# Design review: a minibinder against a Roseospira ArsR family regulator

Target sequence: MIDAKDAKEVAAQEQRLLILRALMDTPAREMNDGMARTALDFRGHRLGIDRVRILLSWLRDARCVEIEDLGQYWVARLTPLGAEVVRAQTVLPGVAHPQDVR

Starting binder sequence: SEEEELIKIMRKAFKNGNPDFDPETMDKIFLIAYEFALENEDQVDEEIRELLRQLFRLSPNDPGYEEFKKLLKRLFKKILEIIQR

The predicted pose of the binder on its target:
């Protein structure tokens, strides 16, 4: 039986990957936090902006994104390391493996 | 079809001449238009690419609402040109 805490962490790891994928697909590899929230919603992850910012902060601390704080919103940008994670060129504990997430 | 759904969404969104969307609706309309652009990448020109780049950085929240709306309308016009080919 999957513990509720484990299921929550599995979902967070998936959400982190989905954010990186969304960034990879943008023309300049950047996206505002509200758009990241909406991109997650399209994949079945309905989250408030505060939860999305927690995911983004985790990714920044792991050096997979950079964050520009513009006061009323953030802009996240994919780093070379974040791109490697999306391409499965490196494994990062805390981010779901790309082959495990559609 | 996906094209018909995009046209319906954009017509509904701009039906009143001065549409009043909440930011979440604006983001959803934009992401639907973006998915269309990805599926038709061979028809995406430099102007569409620049509009996408700018829209991904802007927030439809105030004070960015009017600029986001302006750029989204321009993007929609370009997408209609692709659909009508």
């Amino acid at each position: 039986m999957i513990d509720a805490k484990d299921a929550k962490e599995v979902a967070a790891q998936e959400q982190r990957l989905l954010i990186l994928r969304a960034l990879m697909d943008t023309p300049a590899r950047e996206m505002n936090d509200g758009m990241a929230r909406t991109a997650l919603d399209f994949r079945g992850h309905r989250l408030g902006i505060d939860r999305v910012r927690i995911l983004l902060s985790w990714l920044r601390d792991a050096r997979c994104v950079e964050i520009e704080d513009l006061g009323q919103y953030w802009v996240a940008r994919l780093t070379p390391l974040g791109a490697e994670v999306v391409r499965a060129q490196t494994v990062l504990p805390g981010v779901a493996h790309p082959q495990d997430v559609r | 079809s996906e094209e018909e759904e995009l046209i319906k969404i954009m017509r509904k969104a701009f039906k009143n001449g001065n549409p009043d969307f909440d930011p979440e609706t604006m983001d959803k309309i934009f992401l639907i238009a973006y998915e269309f652009a990805l599926e038709n990448e061979d028809q995406v020109d430099e102007e569409i690419r620049e509009l996408l780049r700018q829209l991904f950085r802007l927030s439809p929240n105030d004070p960015g609402y009017e600029e986001f709306k302006k750029l989204l309308k321009r993007l929609f016009k370009k997408i209609l040109e692709i659909i009508q080919r």

The target is an ArsR family transcriptional regulator from Roseospira, or possibly one domain of it. Its site includes a helical face bearing Met35, Thr38, Ala39, Asp41 and Phe42, a loop from Thr26 to Ala28 just after Asp25, and strands carrying Glu30, Met31, Asn32, Glu68 and Val75. The 85-residue binder lays helix 2 along the helical face, while helix 3 and the loop after it meet the target's loops and strands.

All contacts and outcomes described here are computed from predicted structures of the interface, not measured. Each variant is compared with the baseline, the best design up to that point.

## The loop after helix 3

With proline in place of the binder's Ser59, the modelled interface improves. Both side chains rest against target Tyr73, so the contacts offer no clear explanation. Proline restricts the backbone and may hold this loop in a suitable shape. Pro59 joins the baseline.

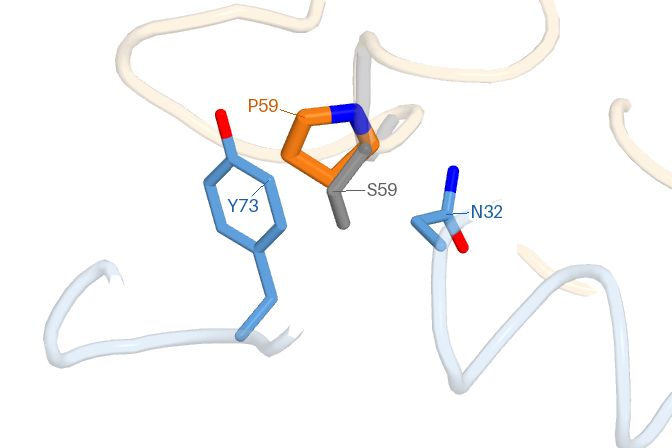
Proline (orange) in place of Ser59 (gray), with target Asn32 and Tyr73 in blue. Throughout, dashed lines are the polar contacts of just the one model drawn; only those that persist from model to model count as bonds in the text.

## Helices 2 and 3 across the site

Tyrosine in place of Leu38, on binder helix 2, is expected to reduce affinity. Either residue only grazes target Asp25, so the larger ring gains no useful contact, though the source of the penalty is unclear. Leucine stays.

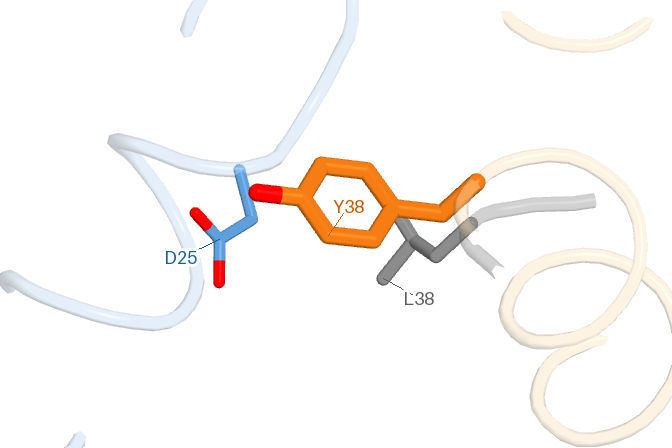
Tyrosine in place of Leu38, with target Asp25.

Arginine in place of Tyr34, one turn earlier, makes a poorer predicted binder. Tyrosine hydrogen-bonds to the backbone of target Asp25 and Thr26, whereas arginine lies against Asp25 without forming a salt bridge. A close approach between binder Lys28 and the similarly charged target Arg46 also disappears. The cost may come from placing a flexible, unpaired charge at the interface.

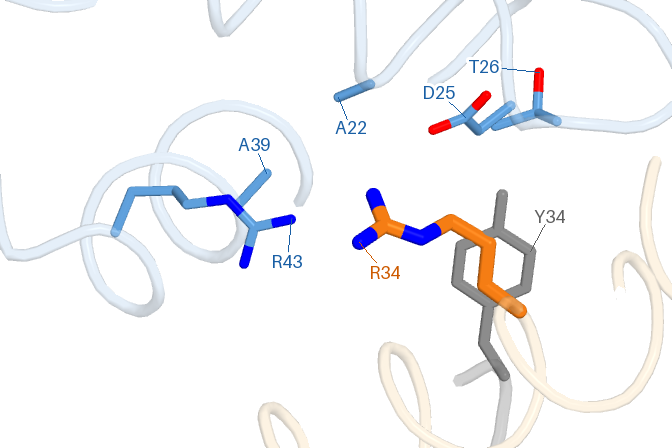
Arginine in place of Tyr34, with target Ala22, Asp25, Thr26, Ala39 and Arg43.

With leucine in place of Glu24 and asparagine in place of Glu35, both on binder helix 2, the modelled interface deteriorates. Leu24 removes a negative charge near target Asp41 and sits against Thr38 and Asp41, while position 35 has no stable partner before or after. These contacts look favorable and do not explain the loss, which cannot be assigned to either mutation alone.

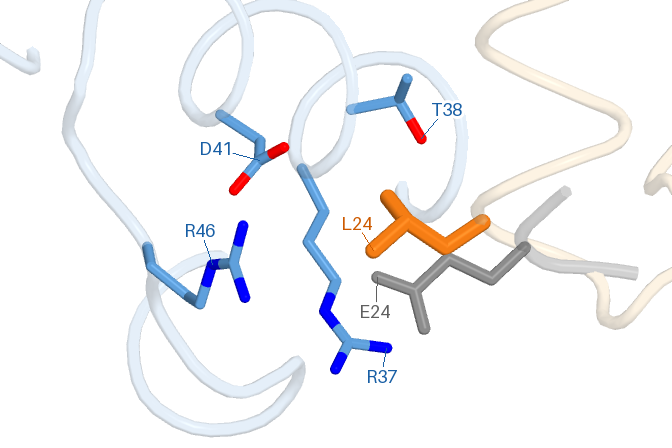
Leucine in place of Glu24, with target Arg37, Thr38, Asp41 and Arg46.

Methionine in place of Glu24, together with glutamine in place of Arg57 on binder helix 3, gives a far poorer predicted binder. In the baseline, Glu24 lies near target Asp41, and Arg57 forms salt bridges with target Glu30 and Glu68 while leaning on Val75. The variant cannot be placed reliably on the target. Losing the charge pairing is a plausible cause, although the mutations are not separated.

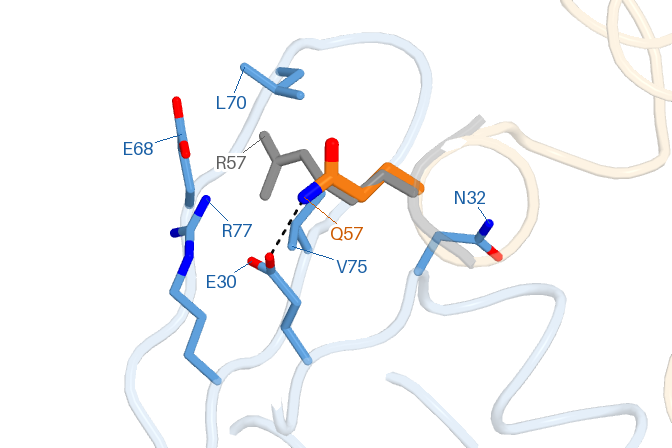
Glutamine in place of Arg57, with target residues including Glu30, Glu68 and Val75.

Tyrosine in place of Phe56, on binder helix 3, is expected to reduce affinity sharply. Phenylalanine nestles among target Thr26, Pro27, Met31 and Met35, and its backbone hydrogen-bonds to Asn32. Adding just a hydroxyl leaves the binding geometry uncertain, suggesting that this largely nonpolar pocket has little tolerance for extra length or polarity.

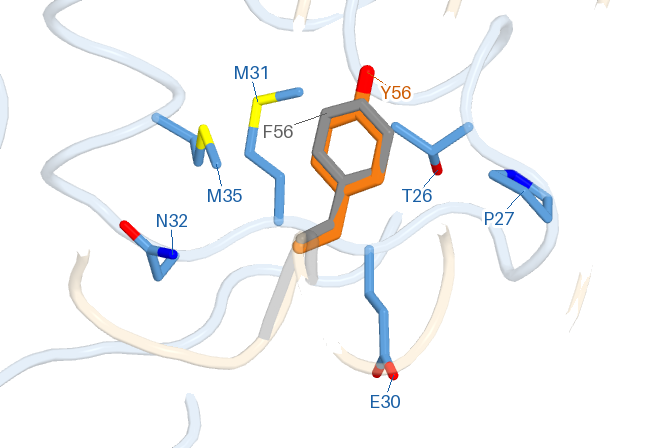
Tyrosine in place of Phe56, with target Thr26, Pro27, Glu30, Met31, Asn32 and Met35.

The variant with phenylalanine in place of Ile32, on binder helix 2, is a poorer predicted binder. Like isoleucine, the ring only brushes target Phe42, so the added bulk appears to bring no useful packing. Binder Lys28 is no longer close to target Arg46, but that does not account for the decline.

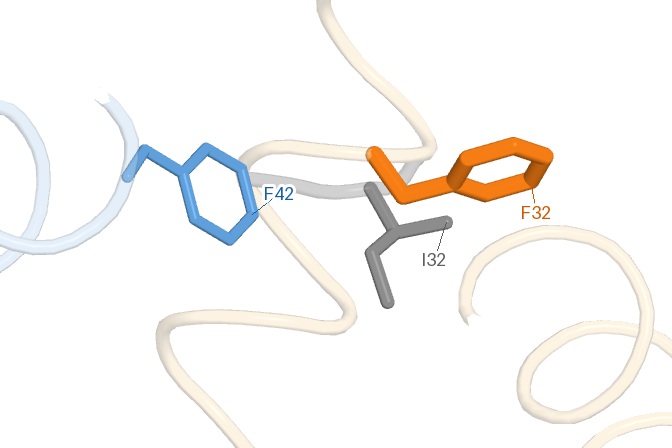
Phenylalanine in place of Ile32, with target Phe42.

When the binder carries methionine in place of Glu24 and leucine in place of Arg57, the modelled interface deteriorates severely. No dependable bound arrangement emerges. Leucine could mimic arginine's hydrocarbon stem but cannot pair with target Glu30 and Glu68, which may explain the result. A contribution from Met24 remains possible.

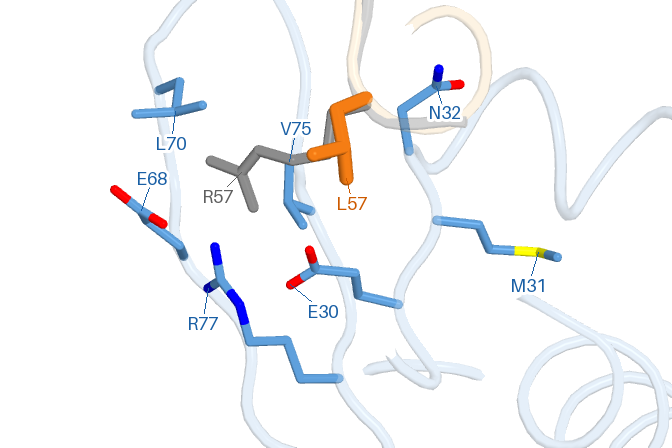
Leucine in place of Arg57, with target residues including Glu30, Glu68 and Val75.

Methionine in place of Phe30, on binder helix 2, yields a much poorer predicted binder. The original ring presses against target Met35, and without it the binder's position becomes uncertain. A flexible chain probably supports that methionine less well than a broad, rigid ring.

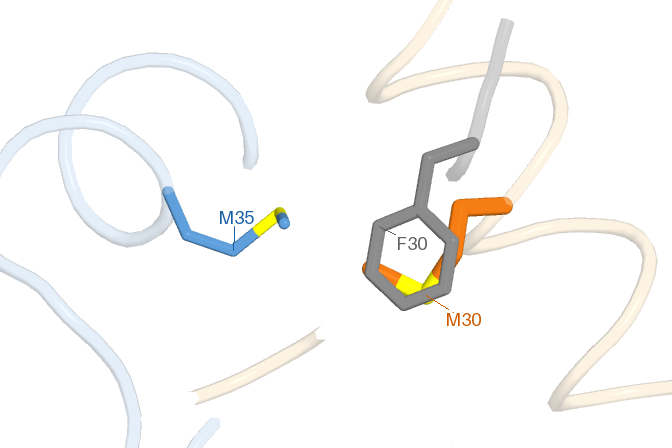
Methionine in place of Phe30, with target Met35.

Asparagine in place of Asp27 and lysine in place of Leu38, both on binder helix 2, are together expected to enhance affinity greatly. Asn27 keeps aspartate's packing against target Met35 and Thr38 and adds hydrogen bonds to Thr38 and the Gly34 backbone. Its amide can donate hydrogen bonds, which a carboxylate cannot. Lys38 turns a marginal contact with target Asp25 into packing and a salt bridge, although binder Glu35 now also lies near that acid. Either mutation could drive the gain, and both enter the baseline.

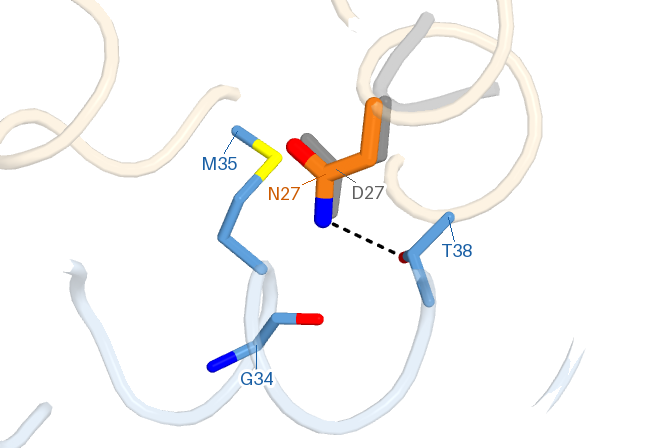
Asparagine in place of Asp27, with target Gly34, Met35 and Thr38.

## The target's strands and the loop around Pro27

Methionine in place of the binder's Arg57 is expected to reduce affinity substantially. It preserves the packing against target Glu30 and Val75 and the backbone hydrogen bond to Asn32, but loses the salt bridges to Glu30 and Glu68. With so much else retained, charge pairing is the likely missing ingredient.

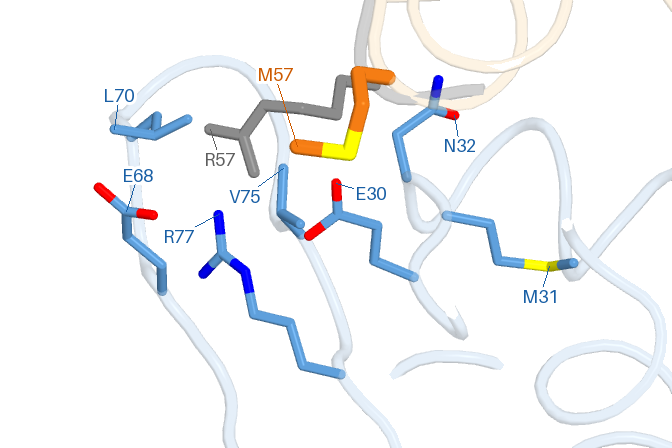
Methionine in place of Arg57, with target residues including Glu30, Asn32, Glu68 and Val75.

Serine in place of the binder's Tyr34 leaves predicted affinity essentially unchanged. The short side chain gives up the hydrogen bond to the target's Asp25 backbone and the packing against Asp25 and Pro27. Meanwhile, binder Ile32 settles onto target Phe42, and binder Glu35 no longer crowds Asp25, which may compensate. The tyrosine's contacts thus seem dispensable in this baseline, though Tyr34 is retained.

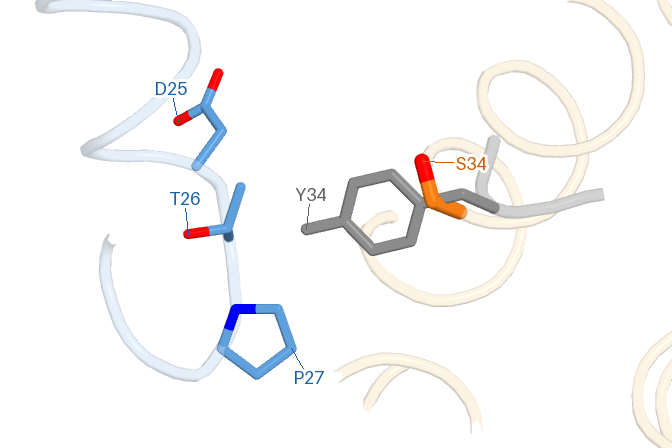
Serine in place of Tyr34, with target Asp25, Thr26 and Pro27.

Combining asparagine in place of Phe56 with leucine in place of Pro63, in the binder's loop after helix 3, produces a far poorer predicted binder. The baseline has Phe56 in its pocket and Pro63 against target Gln72, whereas the variant has no reliable placement. A small polar residue probably fills the pocket badly, but the loop mutation may also matter.

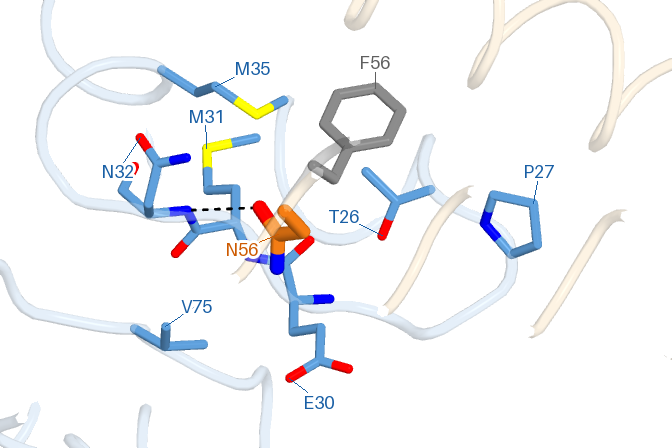
Asparagine in place of Phe56, with target residues including Thr26, Pro27, Met31 and Met35.

With glutamate in place of the binder's Arg57, the modelled interface deteriorates markedly. The side chain still touches target Glu30, but like charges now meet where there was a salt bridge, so repulsion is likely. Its contacts with target Glu68, Val75 and Asn32 vanish, and binder Leu52 comes away from target Pro27.

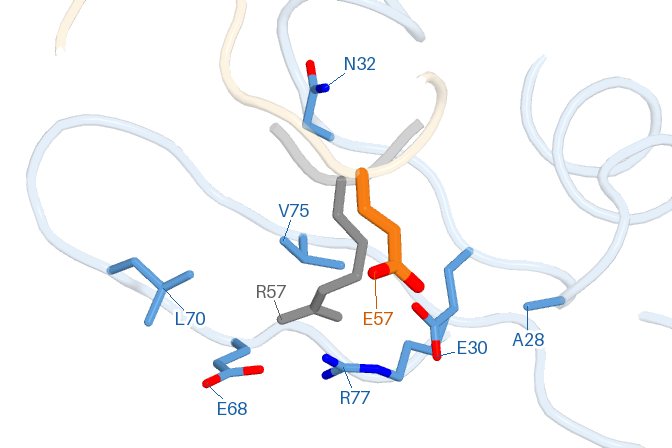
Glutamate in place of Arg57, with target residues including Glu30, Glu68 and Arg77.

Arginine in place of Lys28 on binder helix 2, plus tryptophan in place of Phe56, is expected to reduce affinity strongly. Arg28 keeps the salt bridge to target Asp41 and the contact with Phe42 but loses Thr38. Trp56 retains all of phenylalanine's partners. Nearby, however, binder Leu52 leaves target Pro27, and binder Arg57 loses its backbone hydrogen bond to target Asn32. The larger ring may displace helix 3, though neither mutation is tested alone.

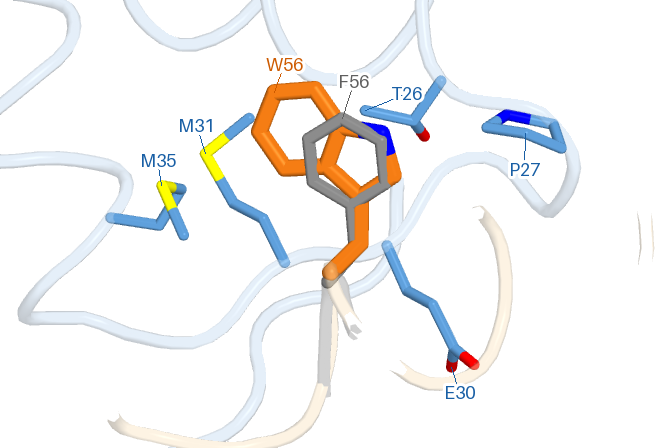
Tryptophan in place of Phe56, with target Thr26, Pro27, Glu30, Met31 and Met35.

Lysine in place of Arg53, on binder helix 3, makes a better predicted binder. Arginine contacts target Ala28, while lysine lies against both Pro27 and Ala28. The charge is the same, so the gain plausibly comes from a slimmer side chain fitting this loop more closely. Lys53 is carried forward.

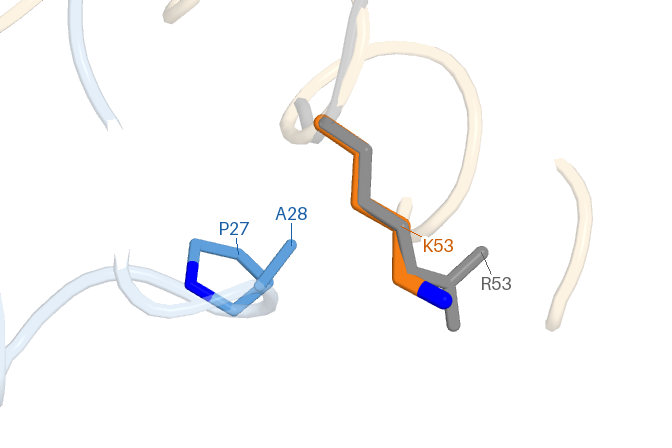
Lysine in place of Arg53, with target Pro27 and Ala28.

Isoleucine in place of the binder's Arg57 is expected to reduce affinity. It keeps contact with target Glu30 and Val75 and adds Met31, but forfeits the salt bridges and the backbone hydrogen bond to Asn32. Elsewhere, binder Ile32 gains target Phe42, while binder Tyr34 and Lys53 lose packing against target Asp25 and Ala28, respectively. The new nonpolar contacts may partly offset the lost charge pairing.

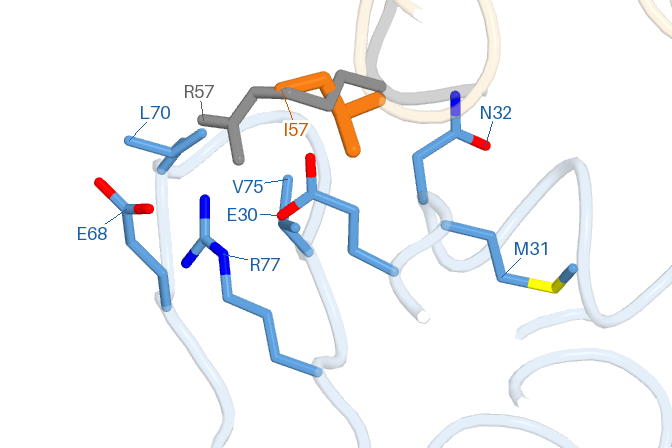
Isoleucine in place of Arg57, with target residues including Glu30, Met31, Glu68 and Val75.

Histidine in place of the binder's Arg57 gives a much poorer predicted binder. It hydrogen-bonds to target Glu30 and keeps the Asn32 and Val75 contacts, and binder Ile32 again meets target Phe42. Shorter and mostly neutral, histidine apparently cannot make up for the salt bridges to target Glu30 and Glu68. Arginine stays.

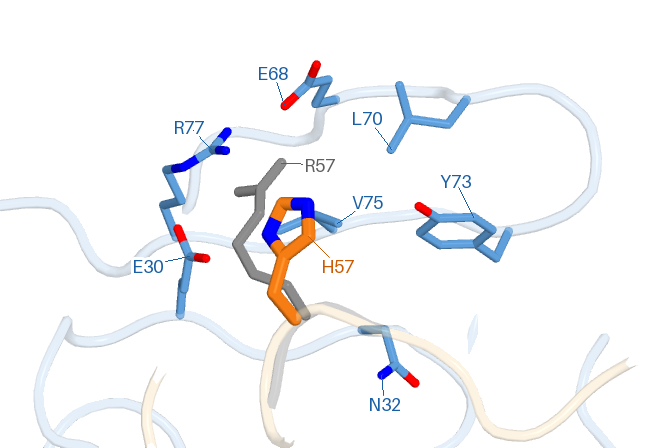
Histidine in place of Arg57, with target residues including Glu30, Asn32, Glu68 and Val75.

## The interface as a whole

The best design carries Asn27, Lys38, Lys53 and Pro59 and is a far better predicted binder than the starting design, with a confidently modelled interface.

Final binder sequence: SEEEELIKIMRKAFKNGNPDFDPETMNKIFLIAYEFAKENEDQVDEEIRELLKQLFRLPPNDPGYEEFKKLLKRLFKKILEIIQR

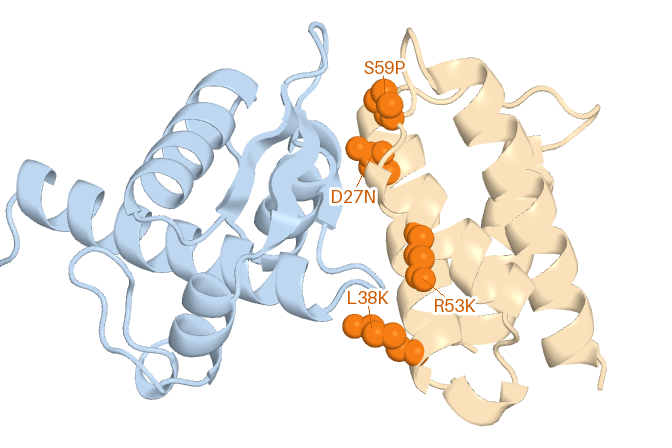
The final complex, with the target in pale blue, the binder in pale orange and the mutated side chains as orange spheres.

On binder helix 3, the predictions favor phenylalanine at 56, in the pocket formed by target Thr26, Pro27, Met31 and Met35, and arginine at 57, paired with target Glu30 and Glu68. Every variant that replaces either fares worse. The backbone at 56 to 58 should remain within hydrogen-bonding reach of target Asn32, with lysine at 53 against target Pro27 and Ala28 and proline at 59 against Tyr73.

On binder helix 2, they favor an aromatic ring at 30 against target Met35, and the combination of a neutral amide at 27, near target Gly34 and Thr38, with a positive charge at 38, near Asp25. Binder Leu31 covers the helical face and Lys28 pairs with target Asp41, though neither is probed on its own. Position 34 tolerates serine, while arginine there is disfavored. The predictions also argue against aromatic bulk at the peripheral positions 32 and 38, a larger or more polar side chain at 56, and a neutral or acidic one at 57.